# Tuning an antibody against an HNH nuclease domain protein

The surface this antibody covers is a patchwork of helix and loop. One stretch mixes glutamates with aromatic rings, while a neighboring loop offers isoleucine, proline and glycine. It belongs to an HNH nuclease domain-containing protein from Bacillota.

The target sequence: MFDYYHRKWKKKQKHILRLDKYKDRVAAMYGRTEEATTVHHIYPAEEYPEYAWCDWNLISVSQGSHNKLENRKTGELTVLGRQLMDITIPGRDWRNKA

The starting antibody Fv: VH: QVQLVQSGAEVKKPGASVKVSCKASGYTFTDYAYSWVRQAPGQGLEWMGVIGTAGNTYYAQKLQGRVTMTTDTSTSTAYMELRSLRSDDTAVYYCARGKGLTMDVWGQGTTVTVSS VL: DIQMTQSPSSLSASVGDRVTITCRASEDIYTALSWYQQKPGKAPKLLIYAADRLQTGVPSRFSGSGSGTDFTLTISSLQPEDFATYYCQQHAYGTTFGQGTKLEIK

In silico complex, binder last:
């Protein structure tokens, strides 16, 4: 049964997509312009439940980028997903870095 | 056994620098981030900064420009250097490890006294 | 900057009492909150992470609750060894410790 906690996540996803102007921020790192349709946890929510809702841990992606960052079958980070996690400093507001 | 062992107490004059070491044992050093937290006498905990698994750093704004955090993976040691010391830098300095900013193992603390 | 305000600043209680310590964030930090115990002359010890998850090795009389801005640490039956200062820590936006709550045993 879904509770209001699931509704909170949908609201949070919209917030992050708006912050990212509905653009795939991972594709942008490689010079590509793609529309974002979902939000990826940089530090996986299962291992890092304390970061699951933090803006710095959430990044807007297309389904294509999401598939490159996370193994759909296992839920584990790919090499690229781990690389993104390794360069992301917990608590640092990377969106507003000048 | 998992532990962090810090270097010994330091007495410094204003304007000097201090470098505290934090040696890890009993686990894979590079799997964790290392935070530094200080506590002035009779006061609460103050976070100073963190060095992540990729060697990237994030410092408390108050200390930006005066602090440097490094690691040496060959010796499993984290370091914190605080420069241009003032009397209000007198504190116990702790290192701590975590998978991020949640600190599950702490060093014993290093007392740094800054006095003229 | 996120302010973390703990209440009370200090309290005295008897062995066996149920004790509640609160922590309030100035902004929504979701569940990005940890609780630490510090005994005199010792390093802090992690008790609770992600607001309500008990760290390995911590007695089950400790529990955490809350999300958003209001968080609670509860000791269900106070023991003599629980004399300490308790700190909350947020890590949603940088990191900030609360000012601490000193717990004295009567």
């Amino acid at each position: 049964m879904f509770d209001y906690y699931h509704r909170k996540w949908k609201k949070k996803q919209k917030h992050i997509l708006r912050l990212d102007k509905y653009k795939d921020r991972v594709a942008a790192m490689y010079g590509r312009t793609e529309e974002a349709t979902t939000v990826h946890h940089i530090y996986p929510a299962e291992e890092y439940p304390e970061y699951a809702w933090c803006d710095w841990n959430l990044i807007s992606v297309s389904q294509g980028s999401h598939n490159k960052l996370e193994n759909r079958k296992t839920g584990e980070l790919t090499v690229l997903g781990r690389q993104l996690m390794d360069i992301t400093i917990p608590g640092r507001d990377w969106r507003n870095k000048a | 056994q998992v532990q962090l062992v810090q270097s010994g107490a330091e007495v410094k004059k204003p304007g000097a620098s201090v470098k505290v070491s934090c040696k890890a044992s009993g686990y894979t050093f590079t799997d964790y981030a290392y935070s530094w937290v200080r506590q002035a006498p009779g006061q609460g905990l103050e976070w100073m900064g963190v060095i992540g698994t990729a060697g990237n750093t994030y410092y408390a704004q108050k200390l930006q420009g005066r602090v440097t955090m490094t690691t040496d993976t060959s010796t499993s040691t984290a370091y914190m250097e605080l420069r241009s010391l003032r009397s209000d830098d007198t504190a116990v300095y702790y290192c701590a490890r975590g998978k991020g900013l949640t600190m599950d193992v702490w060093g014993q603390g290093t007392t740094v006294t800054v006095s003229s | 900057d996120i302010q973390m305000t703990q209440s009370p600043s200090s309290l005295s209680a008897s062995v066996g009492d149920r004790v509640t310590i609160t922590c309030r964030a100035s902004e929504d930090i979701y569940t990005a909150l940890s609780w630490y115990q510090q005994k005199p002359g010792k390093a802090p010890k992690l008790l609770i992470y992600a607001a309500d998850r008990l760290q390995t090795g911590v007695p089950s009389r400790f529990s955490g609750s809350g999300s958003g801005t209001d968080f609670t640490l509860t000791i269900s039956s106070l023991q003599p060894e629980d004399f300490a200062t308790y700190y909350c820590q947020q890590h949603a936006y940088g990191t900030t410790f609360g000012q601490g709550t000193k717990l004295e045993i009567k």

Antibody residues carry a VH or VL prefix and target residues carry none, with numbering sequential along each chain. Each variant is built on the incumbent, the best design so far, and compared with it. Every structure and outcome here reflects how a prediction model sees the interface, and nothing is measured at the bench.

1. The framework swap VL Y49N ranks worse, and the starting design stays. The tyrosine only grazes P49 and E50, and with asparagine the model cannot place the antibody reliably. The ring may support this edge of the interface more than its light contact suggests.

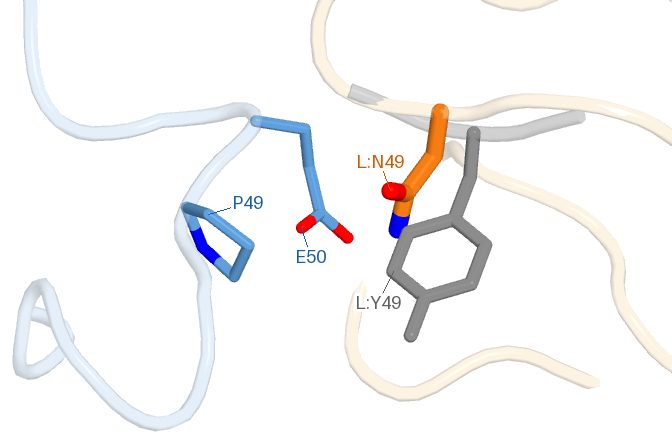
VL Y49N beside P49 and E50, with the old side chain in gray, the new one in orange and target residues in blue. Throughout, dashed lines are the polar contacts of just the one model drawn; some don't hold up in repeat predictions, and the text doesn't count them.

2. With VL T31K and VL A32H together, predicted affinity falls sharply, and both are dropped. VL T31 lightly touches P49, E50 and W53, and VL A32 sits close to E50 and C54. The variant has no trustworthy pose. Larger side chains may crowd this spot, but neither swap can be blamed individually.

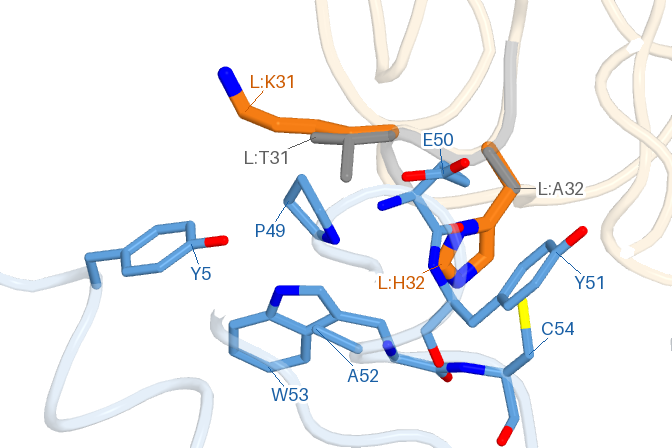
VL T31K and VL A32H laid onto the incumbent's pose, near P49, E50, W53 and C54.

3. VL Y93R strengthens the modelled interaction and becomes the incumbent. In CDR-L3, the tyrosine skims D55 and G91, whereas arginine skims only G91. No new bond appears, so the contacts leave the gain unexplained.

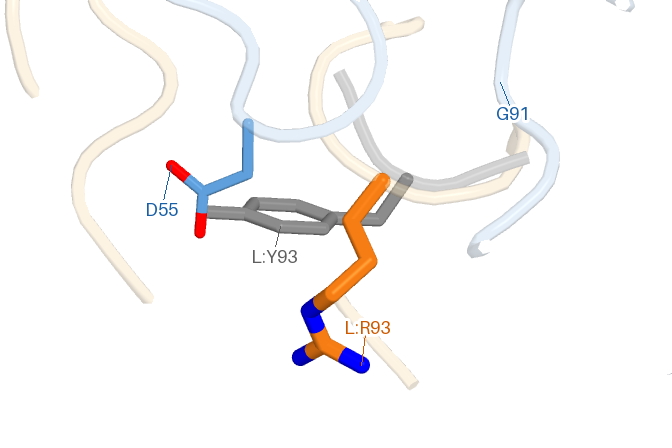
VL Y93R with target residues D55 and G91.

4. The variant pairing VH A33F with VH T102R is predicted to bind more tightly, and both swaps carry forward. In CDR-H1, alanine has no lasting contact, while phenylalanine lies against T88, I89 and P90. In CDR-H3, threonine just reaches E50 and Y51, while arginine forms a salt bridge with E50 and a hydrogen bond to the E47 backbone. A ring suits the largely nonpolar loop and a positive charge suits the acidic stretch, but this variant cannot separate their effects.

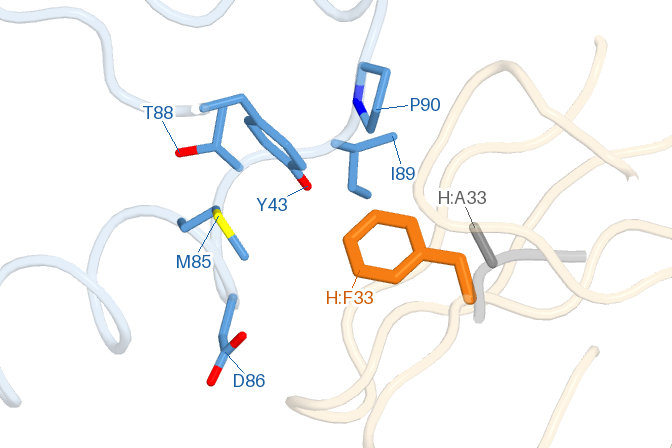
VH A33F near Y43, T88, I89 and P90.

5. Predicted affinity falls with VH R102I, so arginine stays. Isoleucine still rests against E50, but its hydrocarbon side chain can make neither the salt bridge nor the hydrogen bond to E47. Those polar interactions seem to be what makes arginine valuable here.

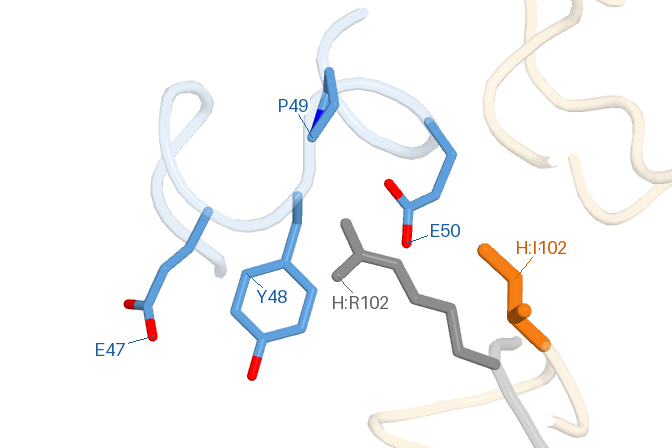
VH R102I beside E47, Y48, P49 and E50.

6. VH F33D ranks about the same, and the incumbent holds. Aspartate gives up the packing against T88, I89 and P90, and a hydrogen bond from the VL H91 backbone to W56 also disappears. The ring appears dispensable in this setting, which points to VH R102 as the likelier source of the gain in variant 4.

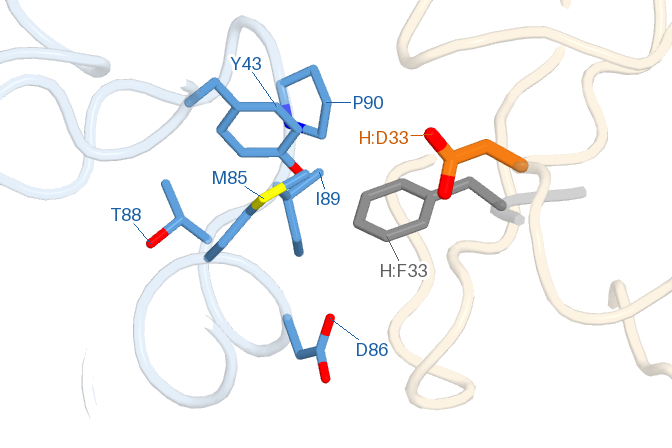
VH F33D near Y43, T88, I89 and P90.

7. VL R93S leaves predicted affinity essentially unchanged and is not adopted. Serine brushes G91 just as arginine does. Since a small, neutral residue serves equally well, the gain in variant 3 may owe more to removing tyrosine than to adding charge.

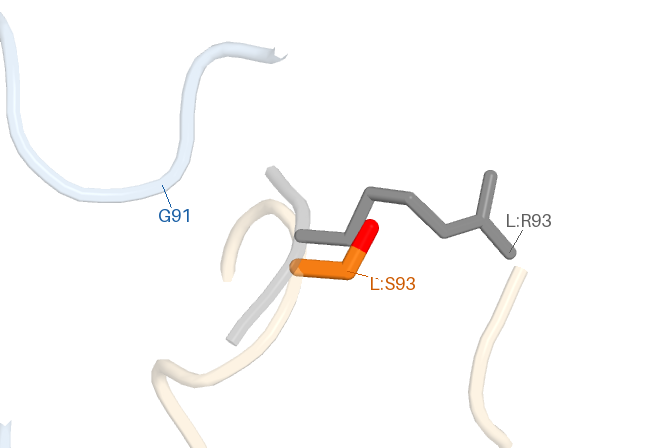
VL R93S next to G91.

8. With VL R53V, the modelled interaction holds steady, and the incumbent stays. This CDR-L2 arginine leans on P49, while the shorter valine makes no persistent contact with the target. That bit of packing apparently contributes little.

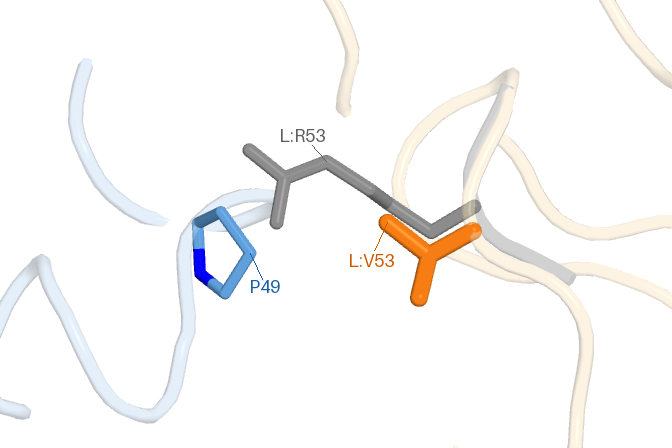
VL R53V next to P49.

9. VL R53I ranks level with the incumbent and is set aside. Isoleucine preserves the contact with P49, and elsewhere VH Y58 picks up packing against G91. Taken with valine, this suggests that the position depends on neither charge nor touching P49.

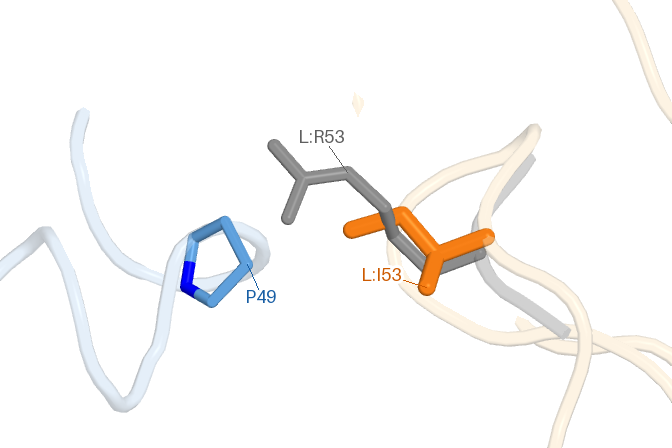
VL R53I next to P49.

10. The VL R93N variant is predicted to bind about as tightly, so arginine remains. Both side chains make only glancing contact with G91, as might be expected of a tolerant position on the rim.

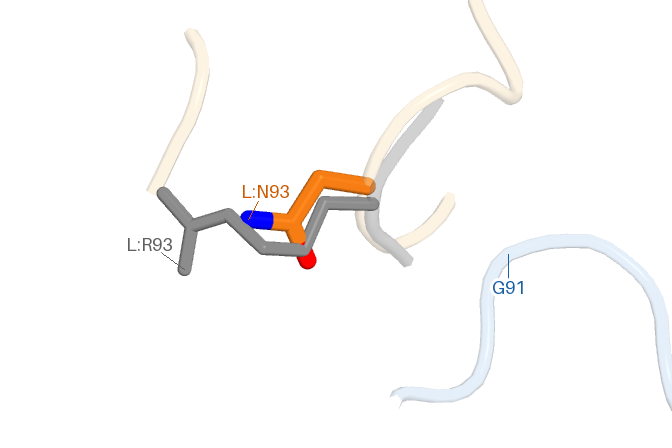
VL R93N next to G91.

11. VL A50K weakens the modelled interaction, and alanine is retained. Both residues sit against P49 and E50, so the contacts alone do not explain the loss. Lysine beside a glutamate looks attractive, yet no salt bridge forms. One possibility is that a long, charged side chain is costly to fit where a methyl group suffices.

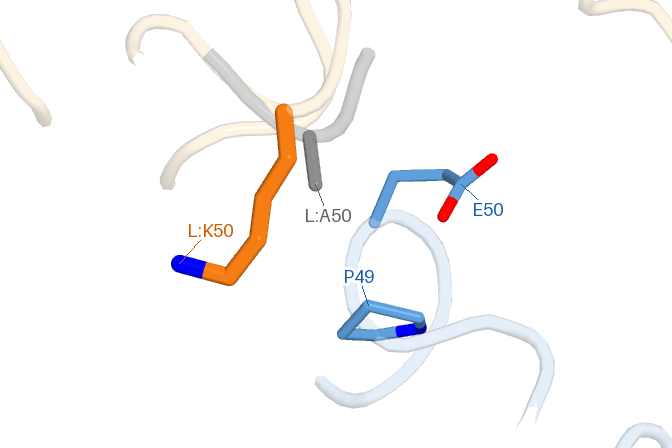
VL A50K beside P49 and E50.

12. VH Y58M makes no real difference to the ranking and is not carried forward. The CDR-H2 tyrosine covers I89 and R92, and methionine covers these plus G91. A flexible, nonpolar side chain can apparently stand in for the ring on this loop.

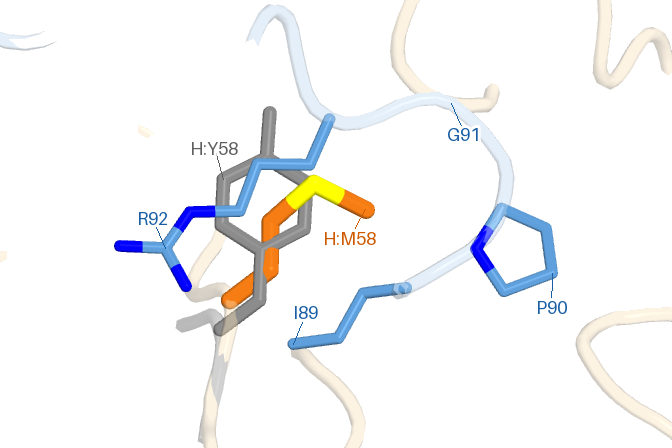
VH Y58M with I89, P90, G91 and R92.

13. Combining VH F33D with VH R102I ranks far worse, leaving the incumbent in place. The swaps remove both the ring on T88, I89 and P90 and the arginine that bonds to E47 and E50, and no dependable pose emerges. Separately, the first is neutral and the second a plain loss. The larger drop suggests that the positions back each other up, with VH F33 mattering once the arginine is gone.

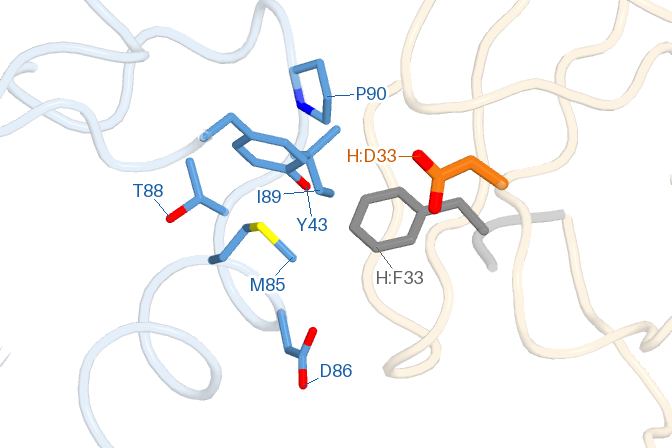
VH F33D, one swap of the pair, near Y43, T88, I89 and P90.

14. Predicted affinity stays flat with VL R93K, and the incumbent is unchanged. Lysine keeps the positive charge and the faint touch on G91. Arginine, serine, asparagine and lysine thus look interchangeable here.

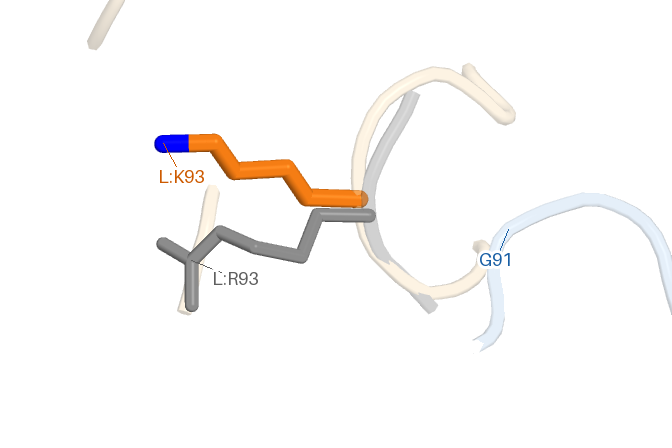
VL R93K next to G91.

15. With VL H91P, predicted affinity rises, giving a new incumbent. Proline keeps the hydrogen bond from this position's backbone to W56 and adds packing against Y51. Its ring restricts the backbone and may hold CDR-L3 in a favorable shape. Other contacts shift too: the VH R102 backbone bonds to Y51, VH Y58 reaches G91, and VL Y30 trades a hydrogen bond to K12 for packing on K8. Meanwhile, VH F33 loses I89 and VH N56 loses its bond to the I87 backbone. The benefit may come from this wider resettling as well as from the local contact.

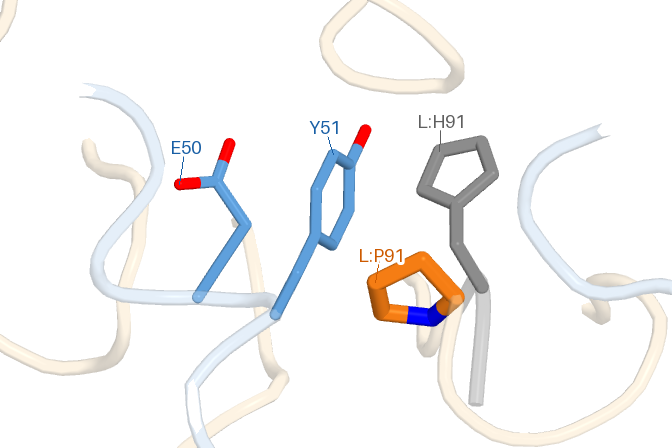
VL H91P beside E50 and Y51.

16. VL Y49H ranks on a par with the incumbent, which keeps its tyrosine. Packing against P49 gives way to a light touch on E50. VH N56 regains its bond to the I87 backbone, while VH R102 loses its backbone bond to Y51. Histidine is tolerated where asparagine is not, hinting that an aromatic ring is useful, although the two swaps are made in different incumbents.

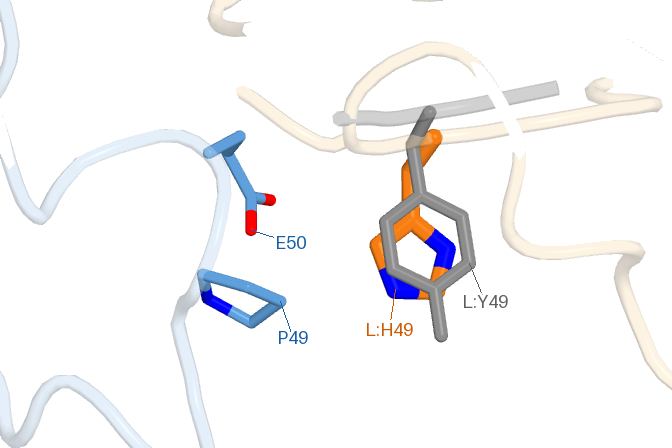
VL Y49H beside P49 and E50.

The best design overall is variant 15, which carries VH A33F, VH T102R, VL H91P and VL Y93R. It ranks far better than the start, and its interface is predicted with moderate confidence.

The final sequence: VH: QVQLVQSGAEVKKPGASVKVSCKASGYTFTDYFYSWVRQAPGQGLEWMGVIGTAGNTYYAQKLQGRVTMTTDTSTSTAYMELRSLRSDDTAVYYCARGKGLRMDVWGQGTTVTVSS VL: DIQMTQSPSSLSASVGDRVTITCRASEDIYTALSWYQQKPGKAPKLLIYAADRLQTGVPSRFSGSGSGTDFTLTISSLQPEDFATYYCQQPARGTTFGQGTKLEIK

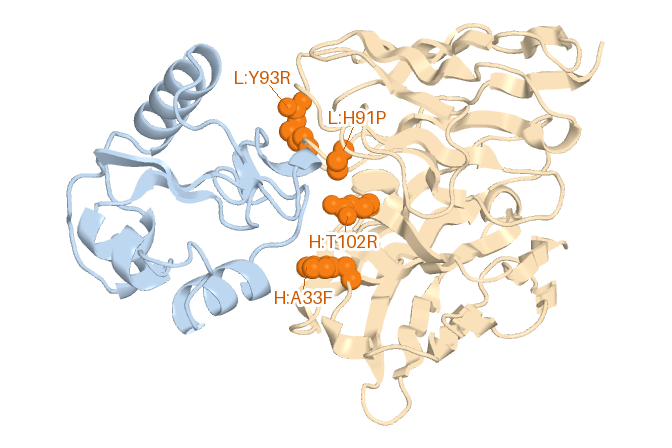
The final complex, with the target in pale blue, the antibody in pale orange and side chains that differ from the start as orange spheres.

So what does this target want? At its acidic stretch, the predictions favor long, positive side chains that reach a partner: VH R102 pairs with E50, and VH K99, never swapped, pairs with E47. Beside Y51 they favor proline at VL 91 over histidine. Backbone hydrogen bonds tie CDR-H3 to Y51, and CDR-L3 to W56 and G91. The loop from I89 to R92 accepts broad packing from tyrosine or methionine at VH 58 and from phenylalanine at VH 33, whose value shows when VH R102 is replaced.

Around P49 and E50, the predictions favor keeping VL 50 small and probably VL 49 aromatic. VL 53 is permissive, and VL 93 accepts several polar residues in place of tyrosine. The choices to avoid are lysine at VL 50, asparagine at VL 49, the lysine and histidine pair at VL 31 and VL 32, and isoleucine at VH 102, especially alongside aspartate at VH 33.